# Side-chain changes in a minibinder against a P2X7 intracellular domain-containing protein

A methionine projected from a helix in the middle of this binding site, among mostly hydrophobic neighbours with aspartates at the edges. It belonged to the target, a P2X purinoreceptor 7 intracellular domain-containing protein from Pteriomorphia.

Target sequence, possibly one domain of the protein: HRGDEAADALSERERILETRIEGMTDEERKDLLLKAGKKHPSLFMELIERVPHGGYHPQPGATSPNWCSCMKCREMPTAVERVCCGRPPNSCQSDLPDFRLLVLDELVLQMAQLYRQDVLALPVDDDYNKGKRHAAYRQFILWHHGRLGIGVRRVIPSCCVWAIRDKFPDQFGQYHGFVPSRLG

Starting minibinder, 92 residues: MESLREYLKRRGKYRALLAYRQLKKSLPDKIPKILEFFLRQQGGDSYSDQISHIKREIERAERLSDGDEESEEYIEYLRMQLEILERMKREE

Modelled complex:
């Protein structure tokens, strides 16, 4: 069958390529990638945008940072984001029933998104998980700080940020992080 | 003559009714807490203004209602919001 022969040939080329790449030094791999990028820039940029870069992607269950008292925080890329909820172990804000209900529950987040679309006439996010994360961040701010004044921004503790990201992960690990001029 | 369902779709409120229905199925004991949270995020308006608005919406829903289950459900949703707003105003 025509499709089977093409698939076999592709498989063999992939095996050869993998073997050759594994035999290179890190410097040789870097040089090859740069050359390939120069030769096929559109395709290469498309592929490289799918690789996590510039972001910090700590694993669930990693040892908590030294600035964490609740034992649920993970490292963050900037100093302003290295914030703990301040609660003791077993009492983390991300484990509170109200956090789970108001910040993580998909149906509650759907209603929050509908309110934003219908009442505030604001645009919708084009990615499901990104939309849920944005709704969750807004729900956290409202729950913890109430309605903030114009230009007032608050950082969300690392433990709560990662609880939200764990439930609504980005497919490529691309997270924007805290921007002092807005939350939301 | 516009039905309540047609009114809700025209005003972009029908999906909120469907979400309320889903909450009744999955989280019925949490609905007052969830609705209170959403009502607190209403920007700019005093509770008195919000109460006046909800009362007008209830009157409109009662006028447009055919007495069907869906209409009664929407009126129930509005009356829960009114009760919560009146409580929050008293606690102000």
């Amino acid at each position: 069958h025509r499709g089977d022969e093409a698939a076999d040939a592709l498989s063999e080329r992939e095996r050869i390529l993998e073997t050759r790449i594994e035999g290179m030094t890190d410097e040789e791999r870097k040089d090859l990638l740069l050359k390939a990028g120069k030769k096929h820039p559109s395709l290469f940029m498309e592929l490289i945008e799918r690789v996590p870069h510039g972001g910090y992607h700590p694993q669930p269950g990693a040892t908590s940072p030294n600035w964490c008292s609740c034992m649920k925080c993970r490292e963050m890329p900037t100093a302003v984001e290295r914030v703990c909820c301040g609660r003791p172990p077993n009492s983390c804000q991300s484990d509170l029933p109200d956090f789970r209900l108001l910040v993580l529950d998909e149906l509650v987040l759907q209603m929050a998104q509908l309110y934003r679309q219908d009442v505030l006439a604001l645009p919708v996010d084009d990615d499901y998980n990104k939309g849920k994360r944005h709704a969750a961040y807004r729900q956290f701010i409202l729950w913890h700080h109430g309605r903030l004044g114009i230009g007032v921004r608050r950082v969300i503790p690392s433990c709560c940020v990662w609880a939200i990201r764990d439930k609504f992960p980005d497919q490529f690990g691309q997270y924007h992080g805290f921007v002092p001029s807005r939350l939301g | 003559m516009e039905s309540l369902r047609e009114y809700l779709k025209r005003r972009g409120k029908y999906r909120a009714l469907l979400a309320y229905r889903q909450l009744k199925k999955s989280l019925p004991d949490k609905i007052p807490k969830i609705l209170e949270f959403f009502l607190r995020q209403q920007g700019g308006d005093s509770y008195s203004d919000q109460i006046s608005h909800i009362k007008r919406e209830i009157e409109r829903a009662e006028r447009l209602s055919d007495g069907d289950e869906e209409s009664e459900e929407y009126i129930e949703y509005l009356r829960m919001q009114l009760e919560i707003l009146e409580r929050m105003k008293r606690e102000e």

None of these binders was made or assayed; structures and outcomes alike were computed.

In the starting model, binder helix 2 laid R15, A19, Q22 and L23 along target L107, L114 and that methionine, M111. On binder helix 3, I34 met target L101 and V108, K33 formed a salt bridge with target D98, and F37 sat among target L102, Q139, L142 and W143.

## Trial 1: F38→L and Q41→N

The predicted effect of F38→L with Q41→N on binding was positive. On binder helix 3, F38 had rested against target V108, M111 and A112, and the smaller leucine kept M111 and A112. Binder Q41 had leaned on target Y115 and L142, whereas the shorter asparagine only grazed L142 and R147.

Elsewhere, binder K13 gained a salt bridge to target D118 and binder Y77 reached target M111, while binder Q42 lost its hydrogen bond to target Y115. Smaller side chains may have let the helices settle differently, though neither change could be credited alone. Both were carried forward.

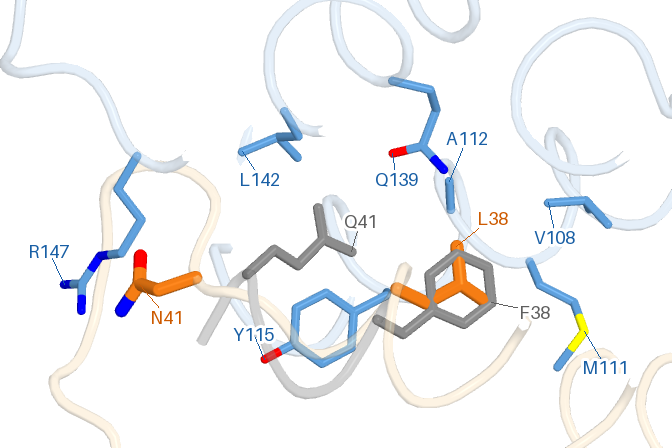
F38→L and Q41→N near target V108, M111, A112, Y115 and L142, with old side chains gray, new ones orange and target residues blue. Here and below, any dashes link polar atoms that lie close in one sampled model; the discussion ignores those that don't recur across predictions.

## Trial 2: Y77→F

Under Y77→F, predicted affinity held steady. This residue on binder helix 5 lay against target M111 with or without its hydroxyl, suggesting that the ring sufficed for that contact. The best design so far kept tyrosine.

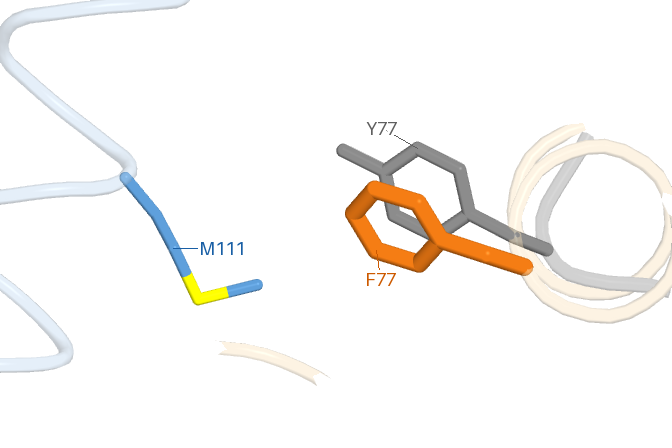
Y77→F beside target M111.

## Trial 3: Q22→F and I34→V

The variant with Q22→F and I34→V was predicted to be a worse binder than the best design so far. Q22, on binder helix 2, had touched target L107, and I34, on helix 3, had fitted against target L101 and V108. The variant could not be placed reliably on the target, leaving no new contacts to interpret. Valine may have underfilled its space, or phenylalanine may have crowded L107. Both changes were dropped.

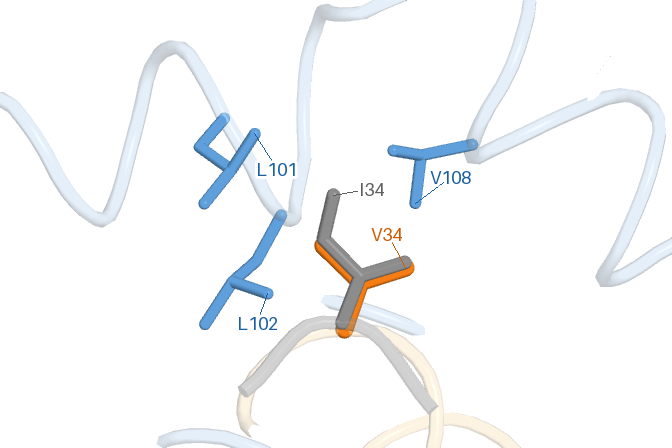
I34→V with target L101, L102 and V108.

## Trial 4: A19→F and L27→N

The computed effect of A19→F with L27→N on binding was strongly negative. A19, on binder helix 2, had sat directly against target M111, while L27, in a binder loop, had only skimmed target L101 and D105. No trustworthy bound arrangement emerged. A ring might not have fitted where a methyl had, or asparagine might have unsettled the loop, and the pair left this unresolved. Neither change was kept.

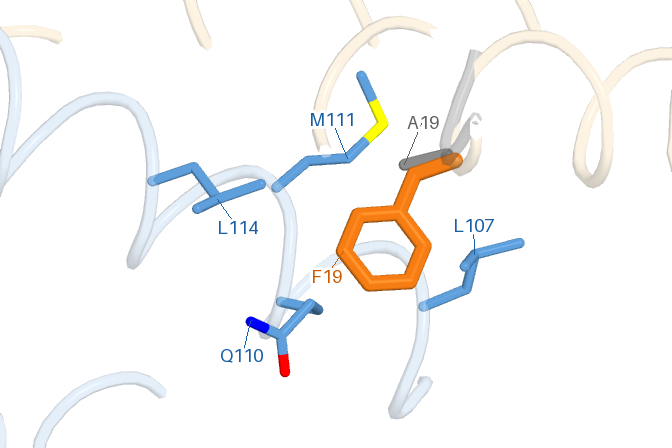
A19→F among target L107, Q110, M111 and L114.

## Trial 5: S26→D

Under S26→D, modelled affinity stayed about level. Serine and aspartate alike, at the end of binder helix 2, made only glancing contact with target L107. Farther off, binder D45 reached target L120 and binder H53 hydrogen-bonded to target D118, while binder R15 left target L114. These shifts brought no clear advantage, and serine stayed.

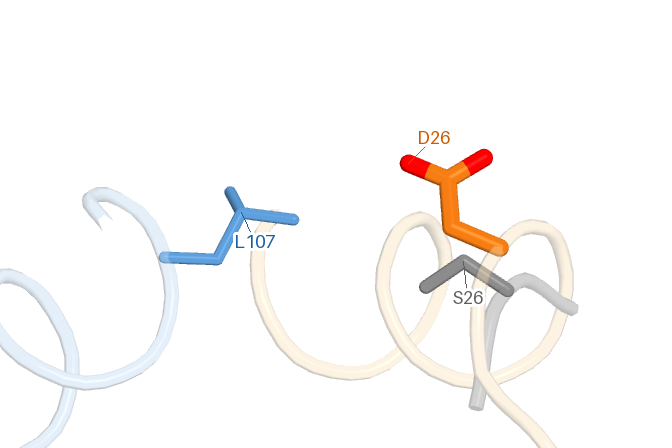
S26→D near target L107.

## Trial 6: A19→T

The A19→T variant was predicted to be a much better binder than the best design so far. Alanine had contacted target M111, and threonine kept that contact, extended to target L107 and Q110, and hydrogen-bonded to Q110. Binder K33 also regained a contact with target L101 that it had lost in trial 1.

Threonine offers a methyl and a hydroxyl in little space, which plausibly suited a tight spot where greasy side chains bordered a polar amide. That reading also fitted trial 4, with its far bulkier phenylalanine. T19 was carried forward.

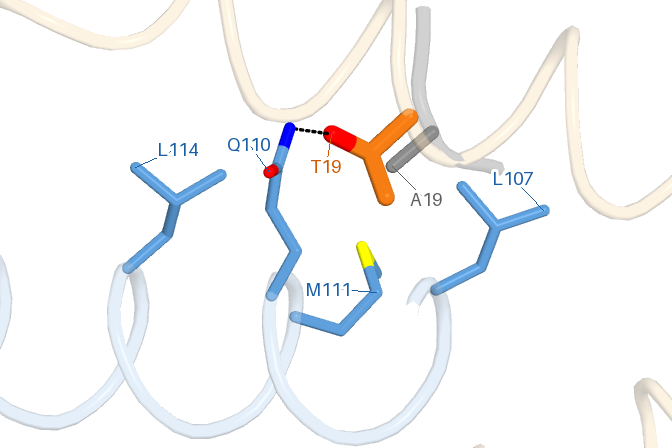
A19→T among target L107, Q110, M111 and L114.

## Trial 7: K13→R

The predicted effect of K13→R on binding was neutral. From binder helix 2, either side chain formed a salt bridge with target D118, so the two positive groups appeared interchangeable here. Lysine was retained.

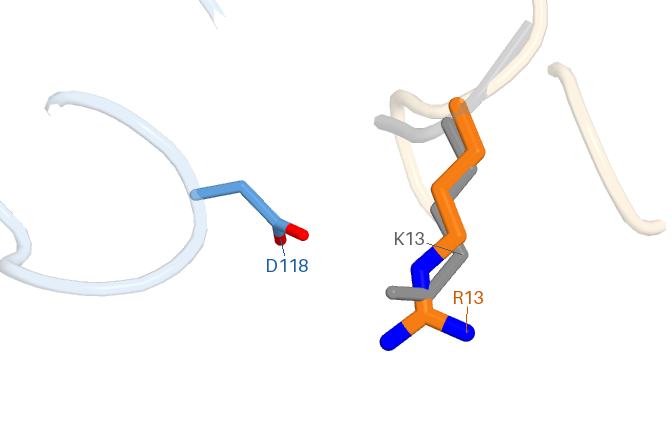
K13→R beside target D118.

## Trial 8: R15→Q

Under R15→Q, expected affinity hardly moved. Both residues lay along target L114 from binder helix 2. A leucine has no charge to pair with, so the contact probably relied on the methylene stretch that arginine and glutamine share. R15 stayed.

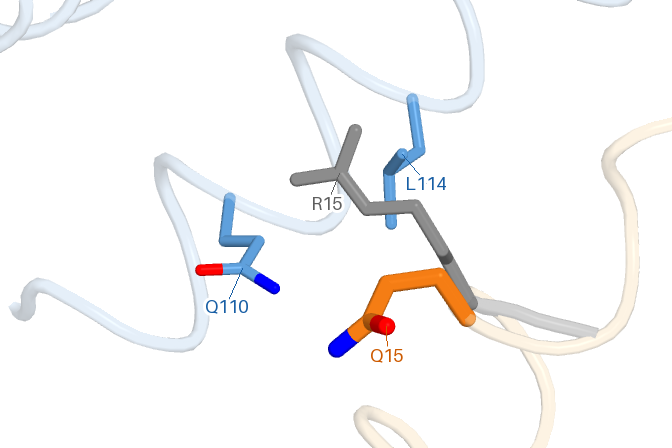
R15→Q with target Q110 and L114.

## Trial 9: Y20→A

The Y20→A variant was computed to be a worse binder than the best design so far. This position on binder helix 2 was only marginally in touch with target M111 before and after, so the contacts did not explain the loss. The ring may have helped to brace the binder's own helices. Tyrosine was kept.

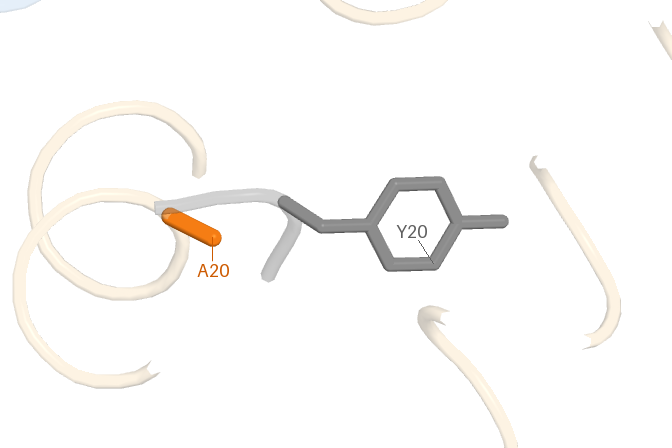
Y20→A, with no target residue close enough to be drawn.

## Trial 10: F37→Y

The modelled effect of F37→Y on binding was neutral. On binder helix 3, phenylalanine had nestled among target L102, Q139, L142 and W143, of which tyrosine kept L102 and W143. Binder L39 picked up target Y115, while binder K33 slipped off target L101. The pocket seemed to tolerate another aromatic ring without rewarding its hydroxyl, and F37 remained.

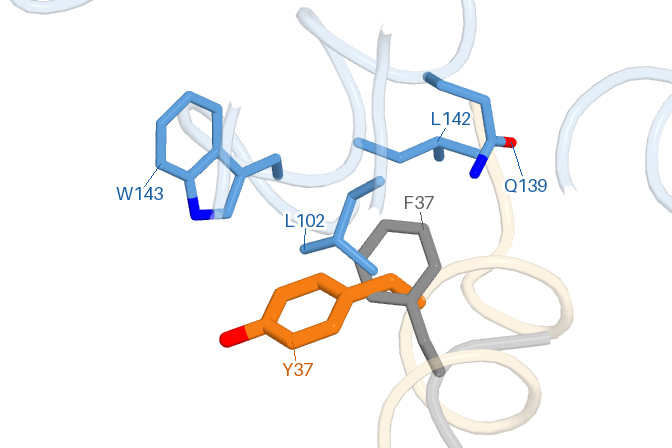
F37→Y among target L102, Q139, L142 and W143.

## Trial 11: A16→K

Under A16→K, predicted affinity went up. Alanine, on binder helix 2, had scarcely reached target M111 and L114. Lysine stretched across target M111, L114 and Y115 and ended in a salt bridge with D118. Its hydrocarbon stem and charged tip probably matched this nonpolar strip with an acid at its end.

Binder Q42 also gained contact with target V119, although binder T19 let go of target L107 and binder Y77 of target M111. K16 joined the best design so far.

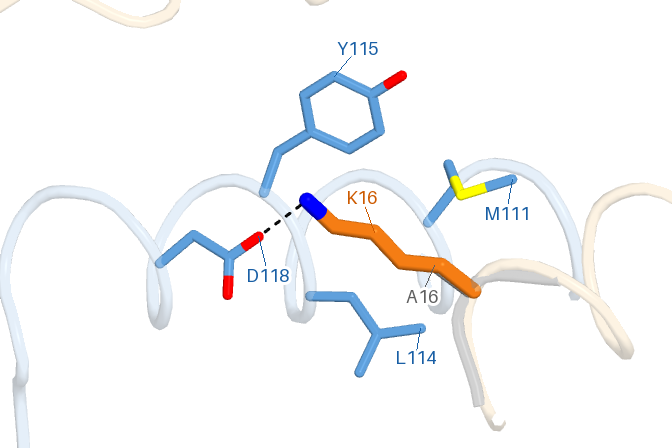
A16→K with target M111, L114, Y115 and D118.

## Trial 12: F37→K and L39→Y

The variant with F37→K and L39→Y was predicted to be a far worse binder than the best design so far. Both positions lay on binder helix 3. Of the target pocket around F37, lysine held only L102. Tyrosine settled against target Y115, which leucine had merely brushed, but binder K16 and L38 lost their contacts with Y115.

Putting a charge in a largely hydrophobic pocket was a likely cost, though the rearrangement around Y115 could also have contributed. Both changes were discarded.

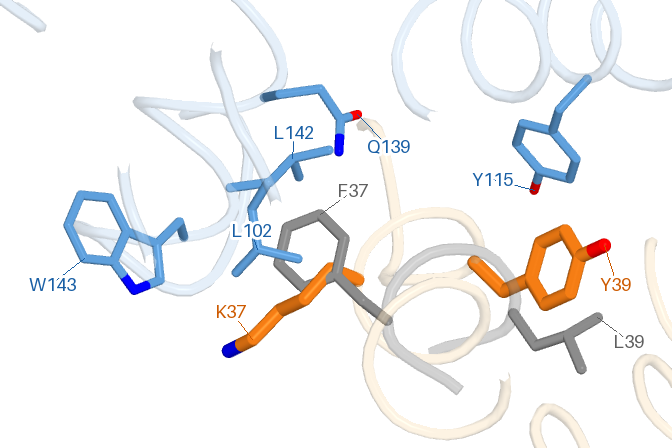
F37→K and L39→Y with target L102, Y115, Q139, L142 and W143.

## Trial 13: L23→R and F37→Q

The computed effect of L23→R with F37→Q on binding was negative. Arginine, on binder helix 2, preserved leucine's contact with target L107 and added a salt bridge to target D105. Glutamine touched the same pocket residues as phenylalanine and hydrogen-bonded to the backbone of target Q139. Meanwhile, binder K16 lost target M111.

The new polar bonds may not have repaid the cost of stripping water from polar groups on a greasy surface. Neither change was tried alone, and neither was kept.

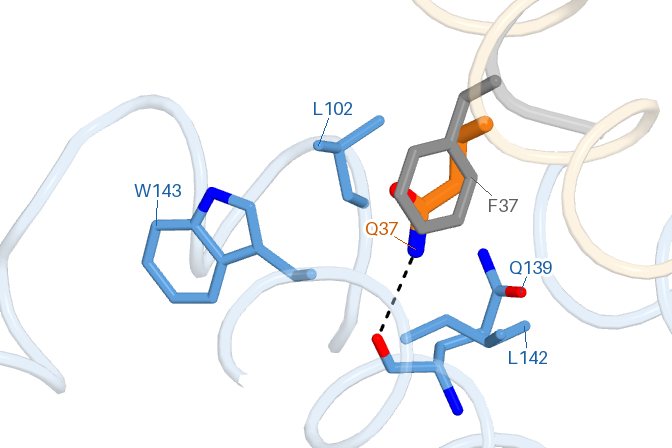
F37→Q among target L102, Q139, L142 and W143.

## Trial 14: G44→K

Under G44→K, predicted affinity was essentially unchanged. This binder loop position made no consistent contact with the target as either residue, so the added charge apparently found no partner. Glycine stayed.

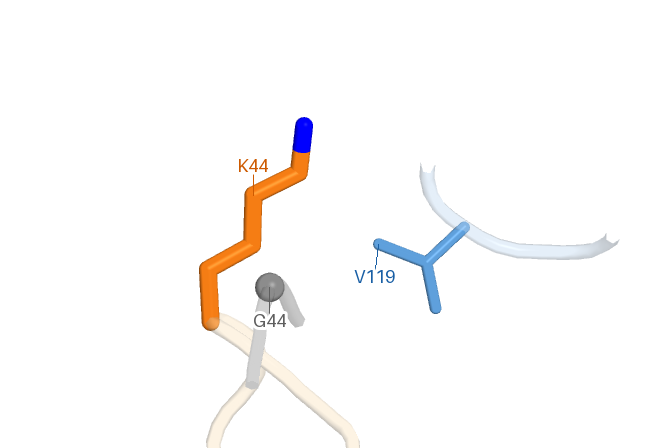
G44→K with target V119.

## Trial 15: Q42→M

The Q42→M variant was expected to be about as good a binder as the best design so far. From the loop after binder helix 3, glutamine had rested on target V119, whereas methionine lay against target Y115. It looked like an even trade, and Q42 was retained.

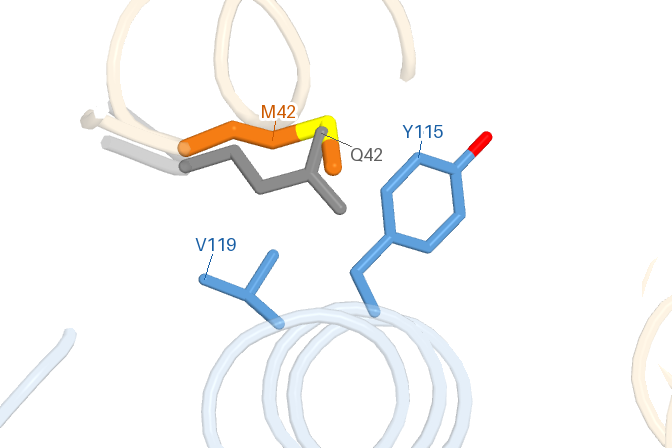
Q42→M near target Y115 and V119.

## Trial 16: K16→A and G43→Q

The predicted effect of K16→A with G43→Q on binding was strongly negative. Restoring alanine to binder helix 2 removed the salt bridge to target D118 and the contact with Y115, leaving only faint contact with M111 and L114. In the binder loop, G43 had grazed target R147, and glutamine added only light touches on target L120 and L148.

Given trial 11, losing lysine probably explained part of the drop, but replacing a flexible glycine may have added to it. Neither change was adopted.

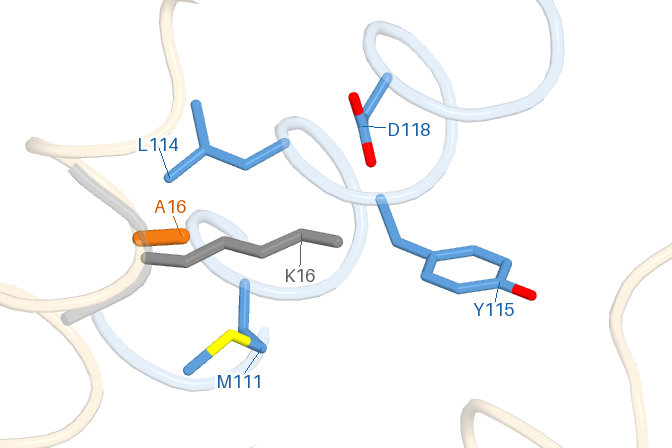
K16→A with target M111, L114, Y115 and D118.

## The final design: A16→K, A19→T, F38→L and Q41→N

The best design overall came from trial 11. It was predicted to bind far better than the start, and its interface was modelled with confidence.

Final sequence: MESLREYLKRRGKYRKLLTYRQLKKSLPDKIPKILEFLLRNQGGDSYSDQISHIKREIERAERLSDGDEESEEYIEYLRMQLEILERMKREE

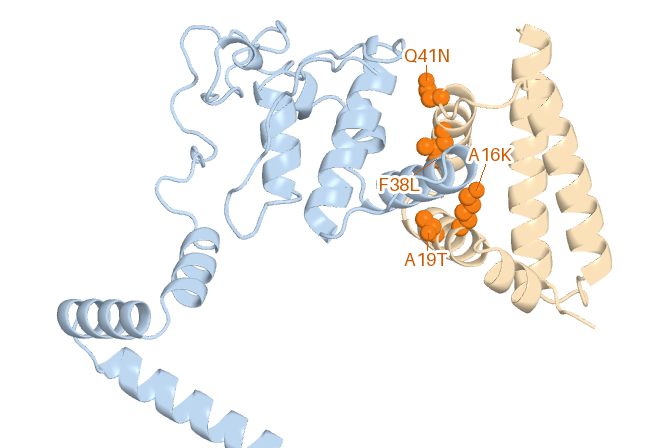
The whole final complex, with the target pale blue, the binder pale orange and side chains that differ from the start as orange spheres.

## What this target wants from a binder

On binder helix 2, the predictions favored side chains combining nonpolar surface with a polar group. Position 19 suited a compact threonine against target Q110 and M111, although its hydrogen bond was not evident in the final model. Position 16 suited a long lysine crossing target M111, L114 and Y115 to reach D118.

On binder helix 3, they favored an aromatic ring at 37 against target L102 and W143. Leucine at 38, against target M111, A112 and Y115, and asparagine at 41, beside target L142, were favored as a pair. The swaps tried at binder positions 13, 15, 26, 42, 44 and 77 made little predicted difference.

The predictions argued against trimming binder Y20 to alanine, despite its slight contact with the target. More tentatively, since these changes came in pairs, they disfavored bulky rings at 19 or 22, a shorter side chain at 34, and charged or amide side chains at 23 or 37, even where those formed new polar bonds.